Designing a Nanobody Against a DUF397 Domain

A glutamate stands out on this target: an acidic side chain in a strand, with leucines and alanines for neighbors. A binder here has to satisfy that charge while covering the greasy surface around it. The target is a DUF397 domain-containing protein from Nocardia, and the binder is a nanobody, a single antibody domain that makes contact mainly through three loops, CDR1, CDR2 and CDR3. The structures are computed models, and every effect on binding described here is a model's prediction, not a laboratory observation.

Target sequence: MMFTGPRRAGRRTSTYSDHGNGCVAVDFLSDSTGSHTALIEVTDTKLTDSPAILFTPAQWSAWQDEVASNELTNTNGCVNVTAAEGTWRVDAVDGTATFLFNETEWRAFRKGVLDNEFAANVAFATS

Starting nanobody: EVQLVESGGGLVQAGGSLRLSCVASGITDDTYILAWYRQPPGNERDWVATIALELLYYADSVKGRFTVSRDNAKNTLYLQMNSLEPEDTATYYCWDQVNNIWGQGTLVTVSS

Folding the sequences together gives this model.
Amino acid sequence: MMFTGPRRAGRRTSTYSDHGNGCVAVDFLSDSTGSHTALIEVTDTKLTDSPAILFTPAQWSAWQDEVASNELTNTNGCVNVTAAEGTWRVDAVDGTATFLFNETEWRAFRKGVLDNEFAANVAFATS
Amino acid sequence: EVQLVESGGGLVQAGGSLRLSCVASGITDDTYILAWYRQPPGNERDWVATIALELLYYADSVKGRFTVSRDNAKNTLYLQMNSLEPEDTATYYCWDQVNNIWGQGTLVTVSS
């Protein structure tokens, strides 16, 4: 039997991430066919068994634009980001998760976004 | 149009089990993120569990006790609740994240 469940493209973090700190981790999910990205999964590497925030492709595109512009308008529909006193708080709007990132972690993520490291048009392994 | 109808709620003693159902009508191929939420009396809705592309996610408070599953042939989402505690008392809602559609809810009361 080939894959009967969703496929993952592989968890990645920004190439700007410091190995000594936590990171915004991103993975791309497809259905069992692997034909396209259906979901984007975001976790926090510093948390054991991190909760996951799930984005649709439209929400992901919108959030990447907000991160890239450095304007936290919070109109993407999936997360609200609040920055204060060197902390970036990422709250899932559905209440599933809250992540806290320091300036080093957030800057690494944003630089990755600016370099298009998290584009959702990824390839999925075939069985 | 997508509609979600929850059923299976009721009164159960602590330690007991219930299975909730959420029947989705008008389903398209885009209904691939479905979740259970609950609203305890006088409180906000809390996330319980999500099935996304057959991947399963659970709130810490229910891990090991609740199991979500989906019957694609019947377009039905299930929540199997075991080892119920009084803290599980709530109205349980089904949610389709892709279409942003909520069901009407089904009440679960767990007595001591």
């Amino acid at each position: 039997m080939m894959f009967t469940g969703p496929r993952r493209a592989g968890r990645r973090t920004s190439t700007y991430s410091d190995h000594g700190n936590g990171c915004v981790a991103v993975d791309f999910l497809s259905d069992s066919t692997g034909s396209h990205t259906a979901l984007i999964e975001v976790t926090d590497t510093k948390l054991t068994d991190s909760p996951a925030i799930l984005f649709t492709p439209a929400q992901w595109s919108a959030w990447q634009d907000e991160v890239a512009s450095n304007e936290l308008t919070n109109t993407n529909g999936c997360v609200n980001v609040t920055a204060a006193e060197g902390t970036w708080r990422v709250d899932a709007v559905d209440g599933t998760a809250t992540f806290l990132f320091n300036e080093t972690e957030w800057r690494a993520f944003r630089k990755g976004v600016l370099d298009n490291e998290f584009a959702a048009n990824v390839a999925f392994a075939t069985s | 149009e997508v509609q979600l109808v929850e059923s299976g709620g009721g009164l159960v003693q602590a330690g007991g089990s219930l299975r909730l159902s959420c029947v989705a009508s008008g389903i398209t191929d885009d209904t691939y993120i479905l979740a259970w939420y609950r609203q305890p009396p006088g409180n906000e809705r809390d996330w319980v569990a999500t099935i996304a592309l057959e991947l399963l996610y659970y709130a810490d408070s229910v891990k090991g006790r609740f199991t979500v599953s989906r019957d694609n042939a019947k377009n039905t989402l299930y929540l199997q609740m075991n080892s119920l505690e009084p803290e599980d008392t709530a109205t349980y809602y089904c949610w389709d994240q892709v279409n942003n559609i909520w069901g009407q809810g089904t009440l679960v009361t767990v007595s001591s």

Residues are numbered sequentially along each chain, not by an antibody scheme. The glutamate is Glu41 of the target, and in the starting model the nanobody's Tyr57 hydrogen-bonds to it. Each mutant below is compared with the template, meaning the best design so far.

1. The first change is threonine in place of Tyr32, in CDR1. The tyrosine side chain hydrogen-bonds to the backbone of the target's Ala38 and lies against Ala38 and Leu39. The mutant is predicted to be advantageous and becomes the template. Thr32 makes only slight contact with Ala38, so the contacts lost do not explain the gain; perhaps a smaller side chain simply suits this spot.

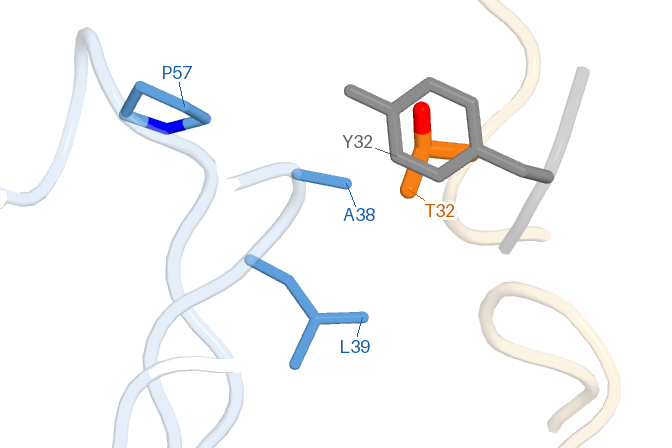
Close-up of threonine in place of Tyr32, with the old side chain in gray, the new one in orange and the target's Ala38, Leu39 and Pro57 in blue. Each close-up shows one of several predicted models, with close polar atoms joined by dashes; the discussion ignores those that don't recur across predictions.

2. Next comes leucine in place of Val98, in CDR3, where the valine rests against the target's Thr56. This mutant is predicted to be strongly damaging, and the template stays as it is. The model finds no reliable placement for Leu98, so there are no new contacts to read. Both side chains are greasy, which makes leucine's extra bulk the likelier problem.

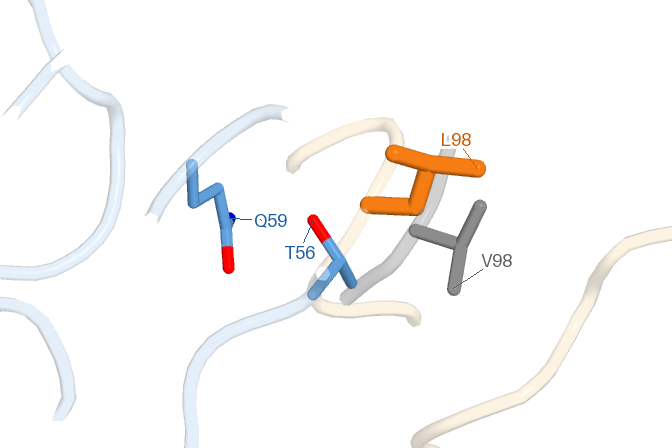
Close-up of leucine in place of Val98, with the target's Thr56 and Gln59.

3. Aspartate replaces Glu54 in CDR2, a residue that sits against the target's Pro6. The change keeps the negative charge but shortens the side chain. It is predicted to destabilize the complex severely, and Glu54 is kept. The model gives no dependable position for Asp54. The shorter reach may matter, though one contact with a proline hardly accounts for so large a loss.

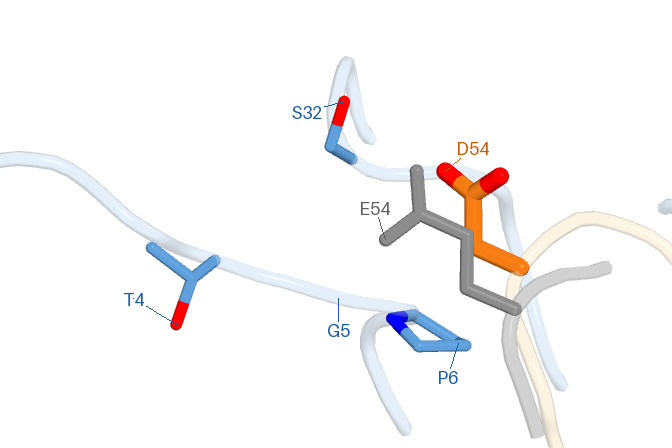
Close-up of aspartate in place of Glu54, with the target's Thr4, Gly5, Pro6 and Ser32.

4. Two changes arrive together: leucine in place of Tyr57 in CDR2, and histidine in place of Trp95 in CDR3. Tyr57 hydrogen-bonds to Glu41 and packs against Leu54, while Trp95 covers part of Asp94, all on the target. The double mutant is expected to be a weaker binder and is set aside. Neither new side chain is placed with confidence. Leucine cannot hydrogen-bond to Glu41, which may contribute, but the two effects cannot be separated.

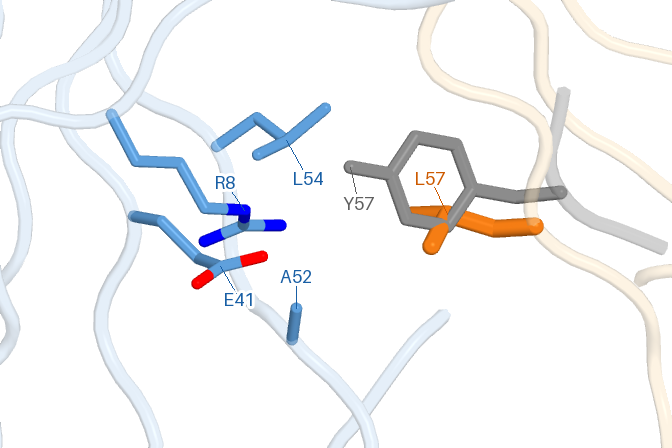
Close-up of leucine in place of Tyr57, with the target's Arg8, Glu41, Ala52 and Leu54.

5. Tyrosine takes the place of Leu53, in CDR2. The leucine nestles among the target's Pro6, Leu29, Ser30, Asp31, Ala38 and Leu39. The mutant is predicted to be strongly damaging, so Leu53 remains. No trustworthy arrangement emerges for Tyr53. A larger ring carrying a polar hydroxyl is probably a poor match for a spot that leucine fills.

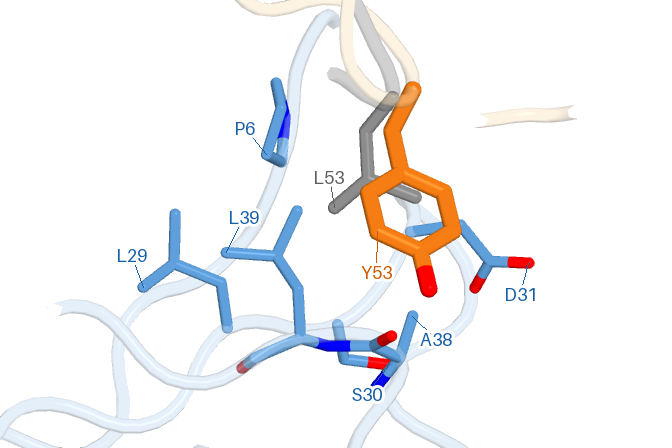
Close-up of tyrosine in place of Leu53, laid onto the earlier design's pose, with the target's Pro6, Leu29, Ser30, Asp31, Ala38 and Leu39.

6. Tryptophan replaces Leu55, also in CDR2, which lies against the target's Pro6 and Leu29. This change is predicted to be tolerated, with essentially no effect, and the template keeps its leucine. Trp55 still covers Pro6 and Leu29, reaches Arg7, Arg8 and Leu39, and hydrogen-bonds through its side chain to the backbone of the target's Ser30. Meanwhile the neighboring Leu53 loses its contacts with Pro6, Leu29 and Ser30, even as Tyr37, Ala52 and Trp95 each pick up a new one. Gains and losses may roughly cancel.

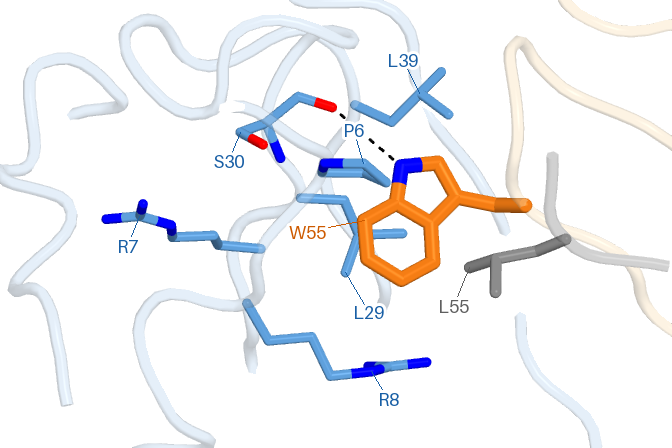
Close-up of tryptophan in place of Leu55, with the target's Pro6, Arg7, Arg8, Leu29, Ser30 and Leu39.

7. This mutant combines tryptophan in place of Leu53 with isoleucine in place of Tyr57. In the template, Leu53 is surrounded by Pro6, Leu29, Ser30, Asp31, Ala38 and Leu39, and Tyr57 joins Glu41 by a hydrogen bond and packs on Leu54. The pair is expected to be a much weaker binder, and neither change is kept. The model cannot settle either residue. Tryptophan's bulk and the loss of tyrosine's hydroxyl are both plausible causes, and nothing here tells them apart.

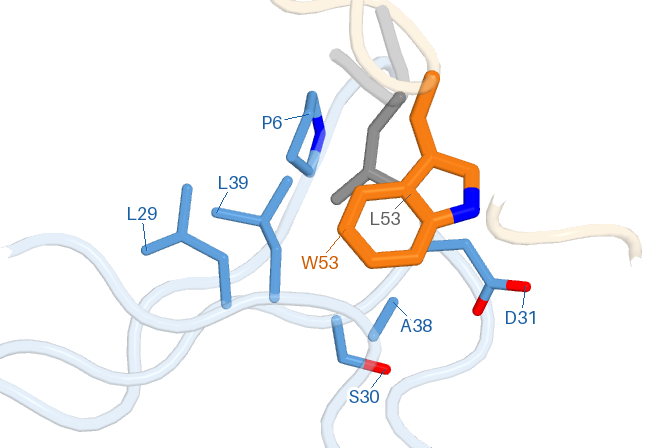
Close-up of tryptophan in place of Leu53, laid onto the earlier design's pose, with the target's Pro6, Leu29, Ser30, Asp31, Ala38 and Leu39.

8. In CDR3, arginine is introduced in place of Gln97. The glutamine side chain hydrogen-bonds to the backbone of the target's Leu54 and to Gln59. The mutant is predicted to stabilize the complex strongly, and it becomes the new template. Arg97 preserves those hydrogen bonds and adds a salt bridge to the target's Asp94. Elsewhere, Tyr37 gives up its hydrogen bond to the Asp94 side chain, and Leu53 its contact with Ser30. The new pairing of opposite charges is the likely source of the gain.

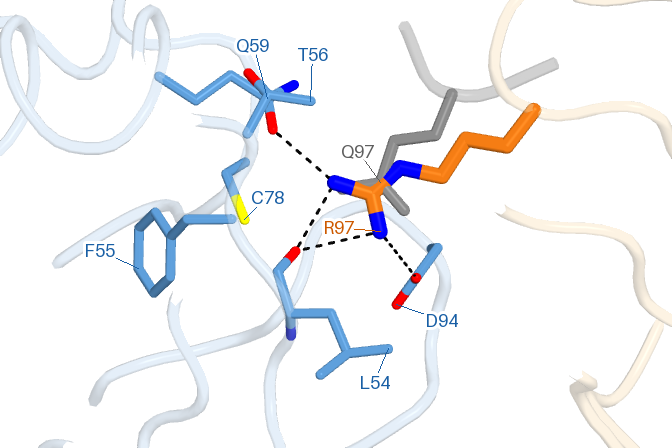
Close-up of arginine in place of Gln97, with the target's Leu54, Phe55, Thr56, Gln59, Cys78 and Asp94.

9. Methionine goes in for Asn100, a CDR3 residue with no lasting contact to the target. The change is predicted to be damaging, and the asparagine stays. Met100 makes no lasting contact either, so the interface does not explain the result. Swapping a polar side chain for a greasy one may disturb the loop itself, but that is only a guess.

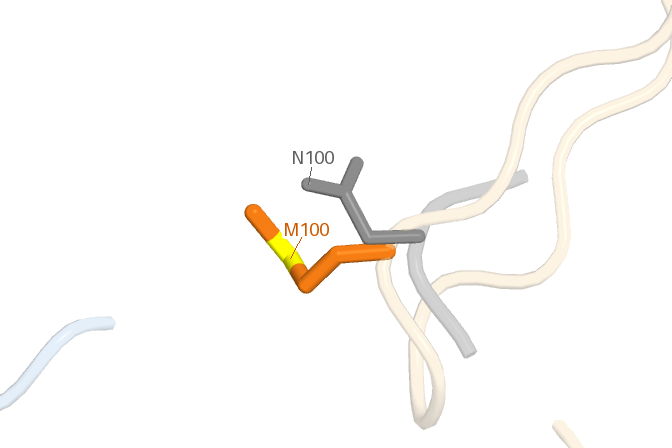
Close-up of methionine in place of Asn100, where no target residue is close enough to be drawn.

10. Tyrosine in place of Leu53 returns, now on the template that carries Thr32 and Arg97. Here Leu53 packs against the target's Pro6, Leu29, Ala38 and Leu39. The mutant is predicted to destabilize the complex badly and is not carried forward. This time the model does place Tyr53, against Pro6, Ala38 and Leu39 but no longer Leu29. Tyrosine's size and polar hydroxyl again seem ill suited to this greasy patch.

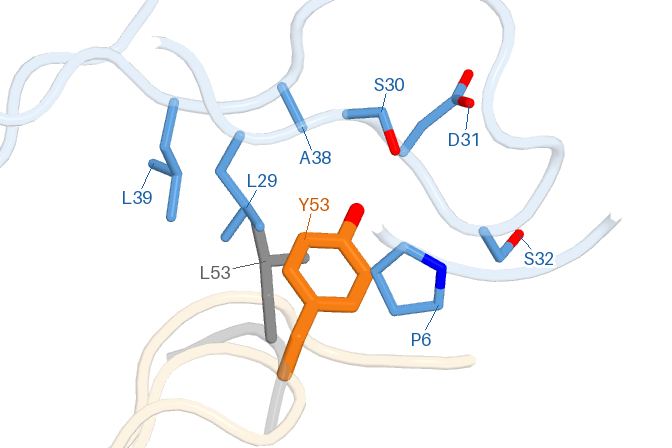
Close-up of tyrosine in place of Leu53, with the target's Pro6, Leu29, Ser30, Asp31, Ser32, Ala38 and Leu39.

11. Another pair follows: serine in place of Asp30 in CDR1, and alanine in place of Leu56 in CDR2. Neither original residue holds a steady contact with the target. Together they are predicted to be advantageous, and both enter the template. The nanobody's Ser30 lightly grazes the target's Asp31, while Ala56 touches nothing steadily. Leu53 shifts, gaining the target's Ser30 and Asp31 and leaving Pro6. Removing a negative charge near Asp31 may ease repulsion, but the benefit cannot be assigned to either change.

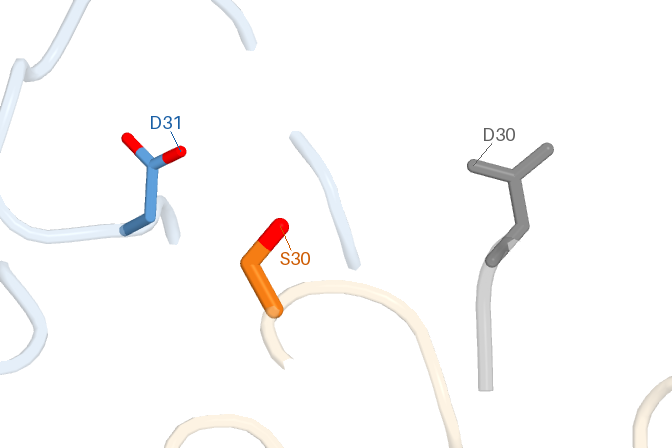
Close-up of serine in place of Asp30, with the old binder laid onto the new pose and the target's Asp31 drawn.

12. Leucine in place of Tyr57 is now paired with serine in place of Trp95. Tyr57 hydrogen-bonds to Glu41 and packs on Ala52 and Leu54; Trp95 rests on Asp94. The double mutant is predicted to be strongly damaging, and the template is unchanged. Leu57 still covers Ala52 and Leu54 but loses the hydrogen bond to Glu41, and Ser95 has no steady contact. Arg97 also drops its hydrogen bond to Gln59, and Leu55 leaves Leu29 for Leu54, while Thr31 gains Ala38 and Leu53 gains Pro6. Lost polar and aromatic contacts fit the decline, without showing which change matters more.

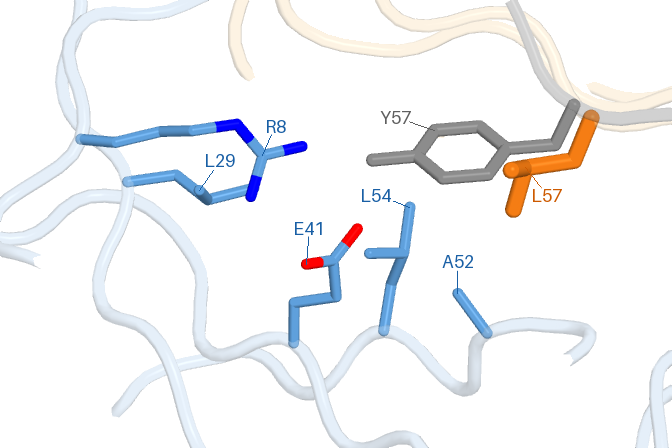
Close-up of leucine in place of Tyr57, with the target's Arg8, Leu29, Glu41, Ala52 and Leu54.

13. Lysine replaces the nanobody's Ser30 while serine replaces Tyr57. Ser30 only skims the target's Asp31; Tyr57 holds Glu41 by a hydrogen bond and packs on Ala52 and Leu54. The combination is expected to be a far weaker binder, and both original residues stay. Neither replacement gets a confident position. A positive lysine near Asp31 sounds favorable on charge alone, so the loss of tyrosine's large ring may weigh more, though the pair leaves this open.

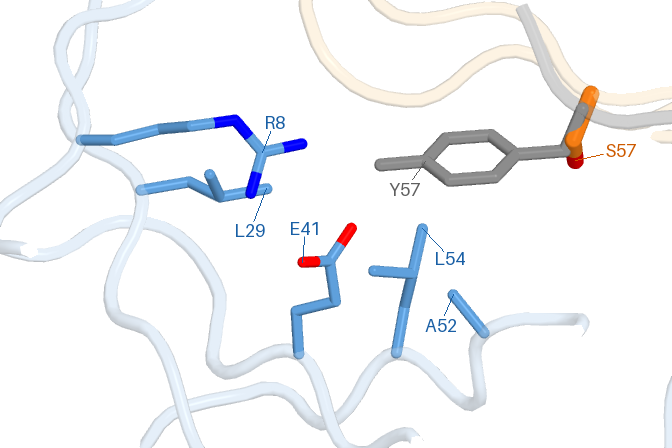
Close-up of serine in place of Tyr57, with the target's Arg8, Leu29, Glu41, Ala52 and Leu54.

14. Phenylalanine is tried in place of Leu53, which now packs against the target's Leu29, Ser30, Asp31, Ala38 and Leu39. The mutant is predicted to be damaging, and leucine holds its place. Phe53 keeps Ala38 and Leu39 and touches Pro6, but loses Leu29, Ser30 and Asp31. Since phenylalanine is just as greasy, its larger, rigid ring is the likelier difficulty.

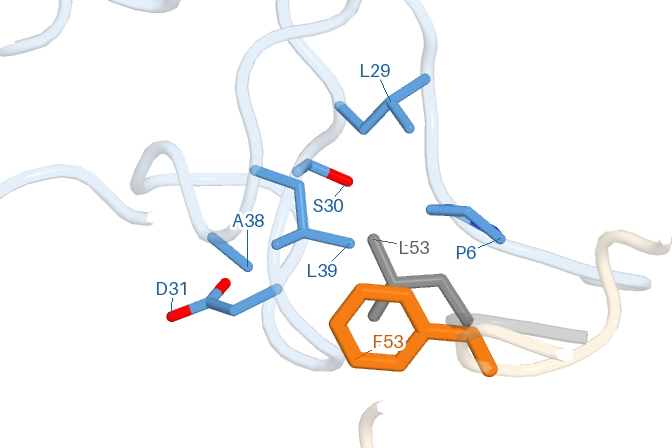
Close-up of phenylalanine in place of Leu53, with the target's Pro6, Leu29, Ser30, Asp31, Ala38 and Leu39.

15. Methionine in place of Leu53 is combined with asparagine in place of Tyr57. The leucine covers Leu29, Ser30, Asp31, Ala38 and Leu39, and the tyrosine pairs its hydrogen bond to Glu41 with packing on Ala52 and Leu54. Together the changes are predicted to destabilize the complex greatly, so neither is adopted. Both new side chains lack a reliable pose. Asparagine is polar but much smaller than tyrosine, which may leave Ala52 and Leu54 poorly covered; methionine's share is unknown.

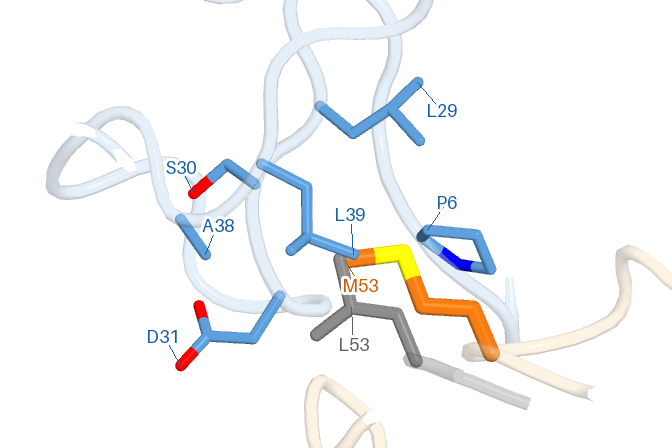
Close-up of methionine in place of Leu53, with the target's Pro6, Leu29, Ser30, Asp31, Ala38 and Leu39.

16. Tyrosine in place of Leu53 is tested on the current template, where the leucine contacts Leu29, Ser30, Asp31, Ala38 and Leu39. It is predicted to be strongly damaging, and Leu53 stays. Tyr53 keeps Asp31, Ala38 and Leu39 and adds Pro6, yet gives up Leu29 and the target's Ser30. As on the earlier templates, a bulkier, more polar side chain appears to fit this patch poorly.

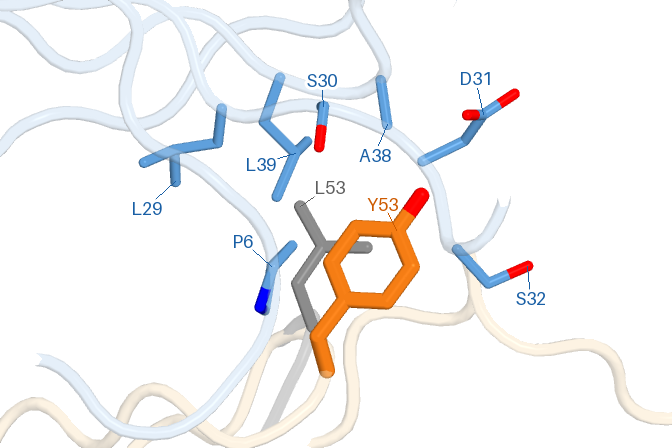
Close-up of tyrosine in place of Leu53, with the target's Pro6, Leu29, Ser30, Asp31, Ser32, Ala38 and Leu39.

17. Serine replaces Arg97, the CDR3 residue that hydrogen-bonds to the backbone of Leu54 and to Gln59 and forms the salt bridge with Asp94. The mutant is expected to be a much weaker binder, and the arginine remains. Ser97 has no steady contact with the target; Ile33 gains Leu54. Serine is short and uncharged, so it cannot replace the salt bridge, which probably explains much of the loss.

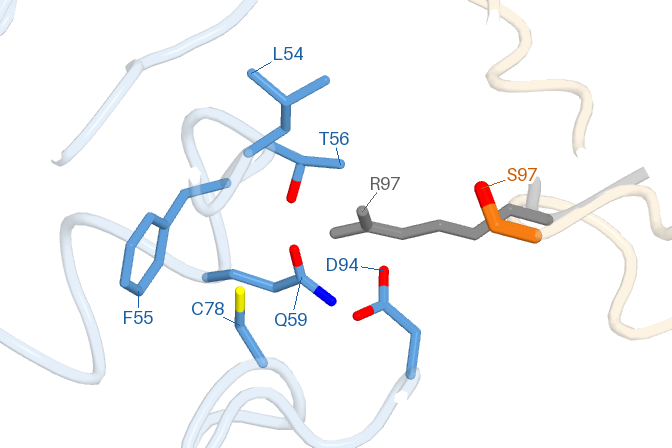
Close-up of serine in place of Arg97, with the target's Leu54, Phe55, Thr56, Gln59, Cys78 and Asp94.

The best design overall is the template left standing after these comparisons. It carries Ser30, Thr32, Ala56 and Arg97, and is predicted to bind far better than the starting nanobody.

Best design: EVQLVESGGGLVQAGGSLRLSCVASGITDSTTILAWYRQPPGNERDWVATIALELAYYADSVKGRFTVSRDNAKNTLYLQMNSLEPEDTATYYCWDRVNNIWGQGTLVTVSS

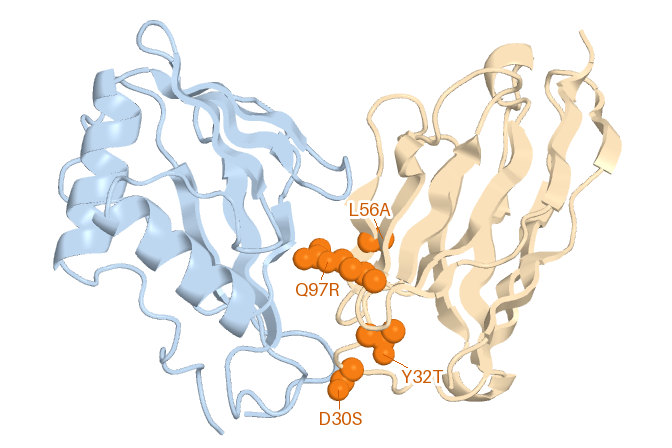
The whole final complex, with the target in pale blue, the binder in pale orange and the side chains that differ from the start as orange spheres.

What does this target want from a binder? The predictions favor a long, positively charged side chain at position 97, where arginine meets Asp94, Gln59 and the backbone of Leu54; a short, neutral one such as serine is best avoided. At position 53 they favor leucine against Leu29, Ala38 and Leu39. Tyrosine and phenylalanine each fare worse there on their own, while tryptophan and methionine were tried only alongside changes at Tyr57.

Tyrosine looks valuable at position 57, where it offers both a hydrogen bond to Glu41 and a ring to cover Ala52 and Leu54. Every replacement there came with another change, so that lesson is provisional, as is the case for keeping Trp95 against Asp94. Position 55 accepts leucine or tryptophan about equally.

Around this core, the predictions favor keeping Val98 and Glu54 rather than even their close relatives, and avoiding methionine at position 100. Threonine suits position 32 better than tyrosine, for reasons the contacts do not reveal. Serine at 30 and alanine at 56 help as a pair. Tyr37, Trp47 and Ile33 also touch the target, but no change tests them.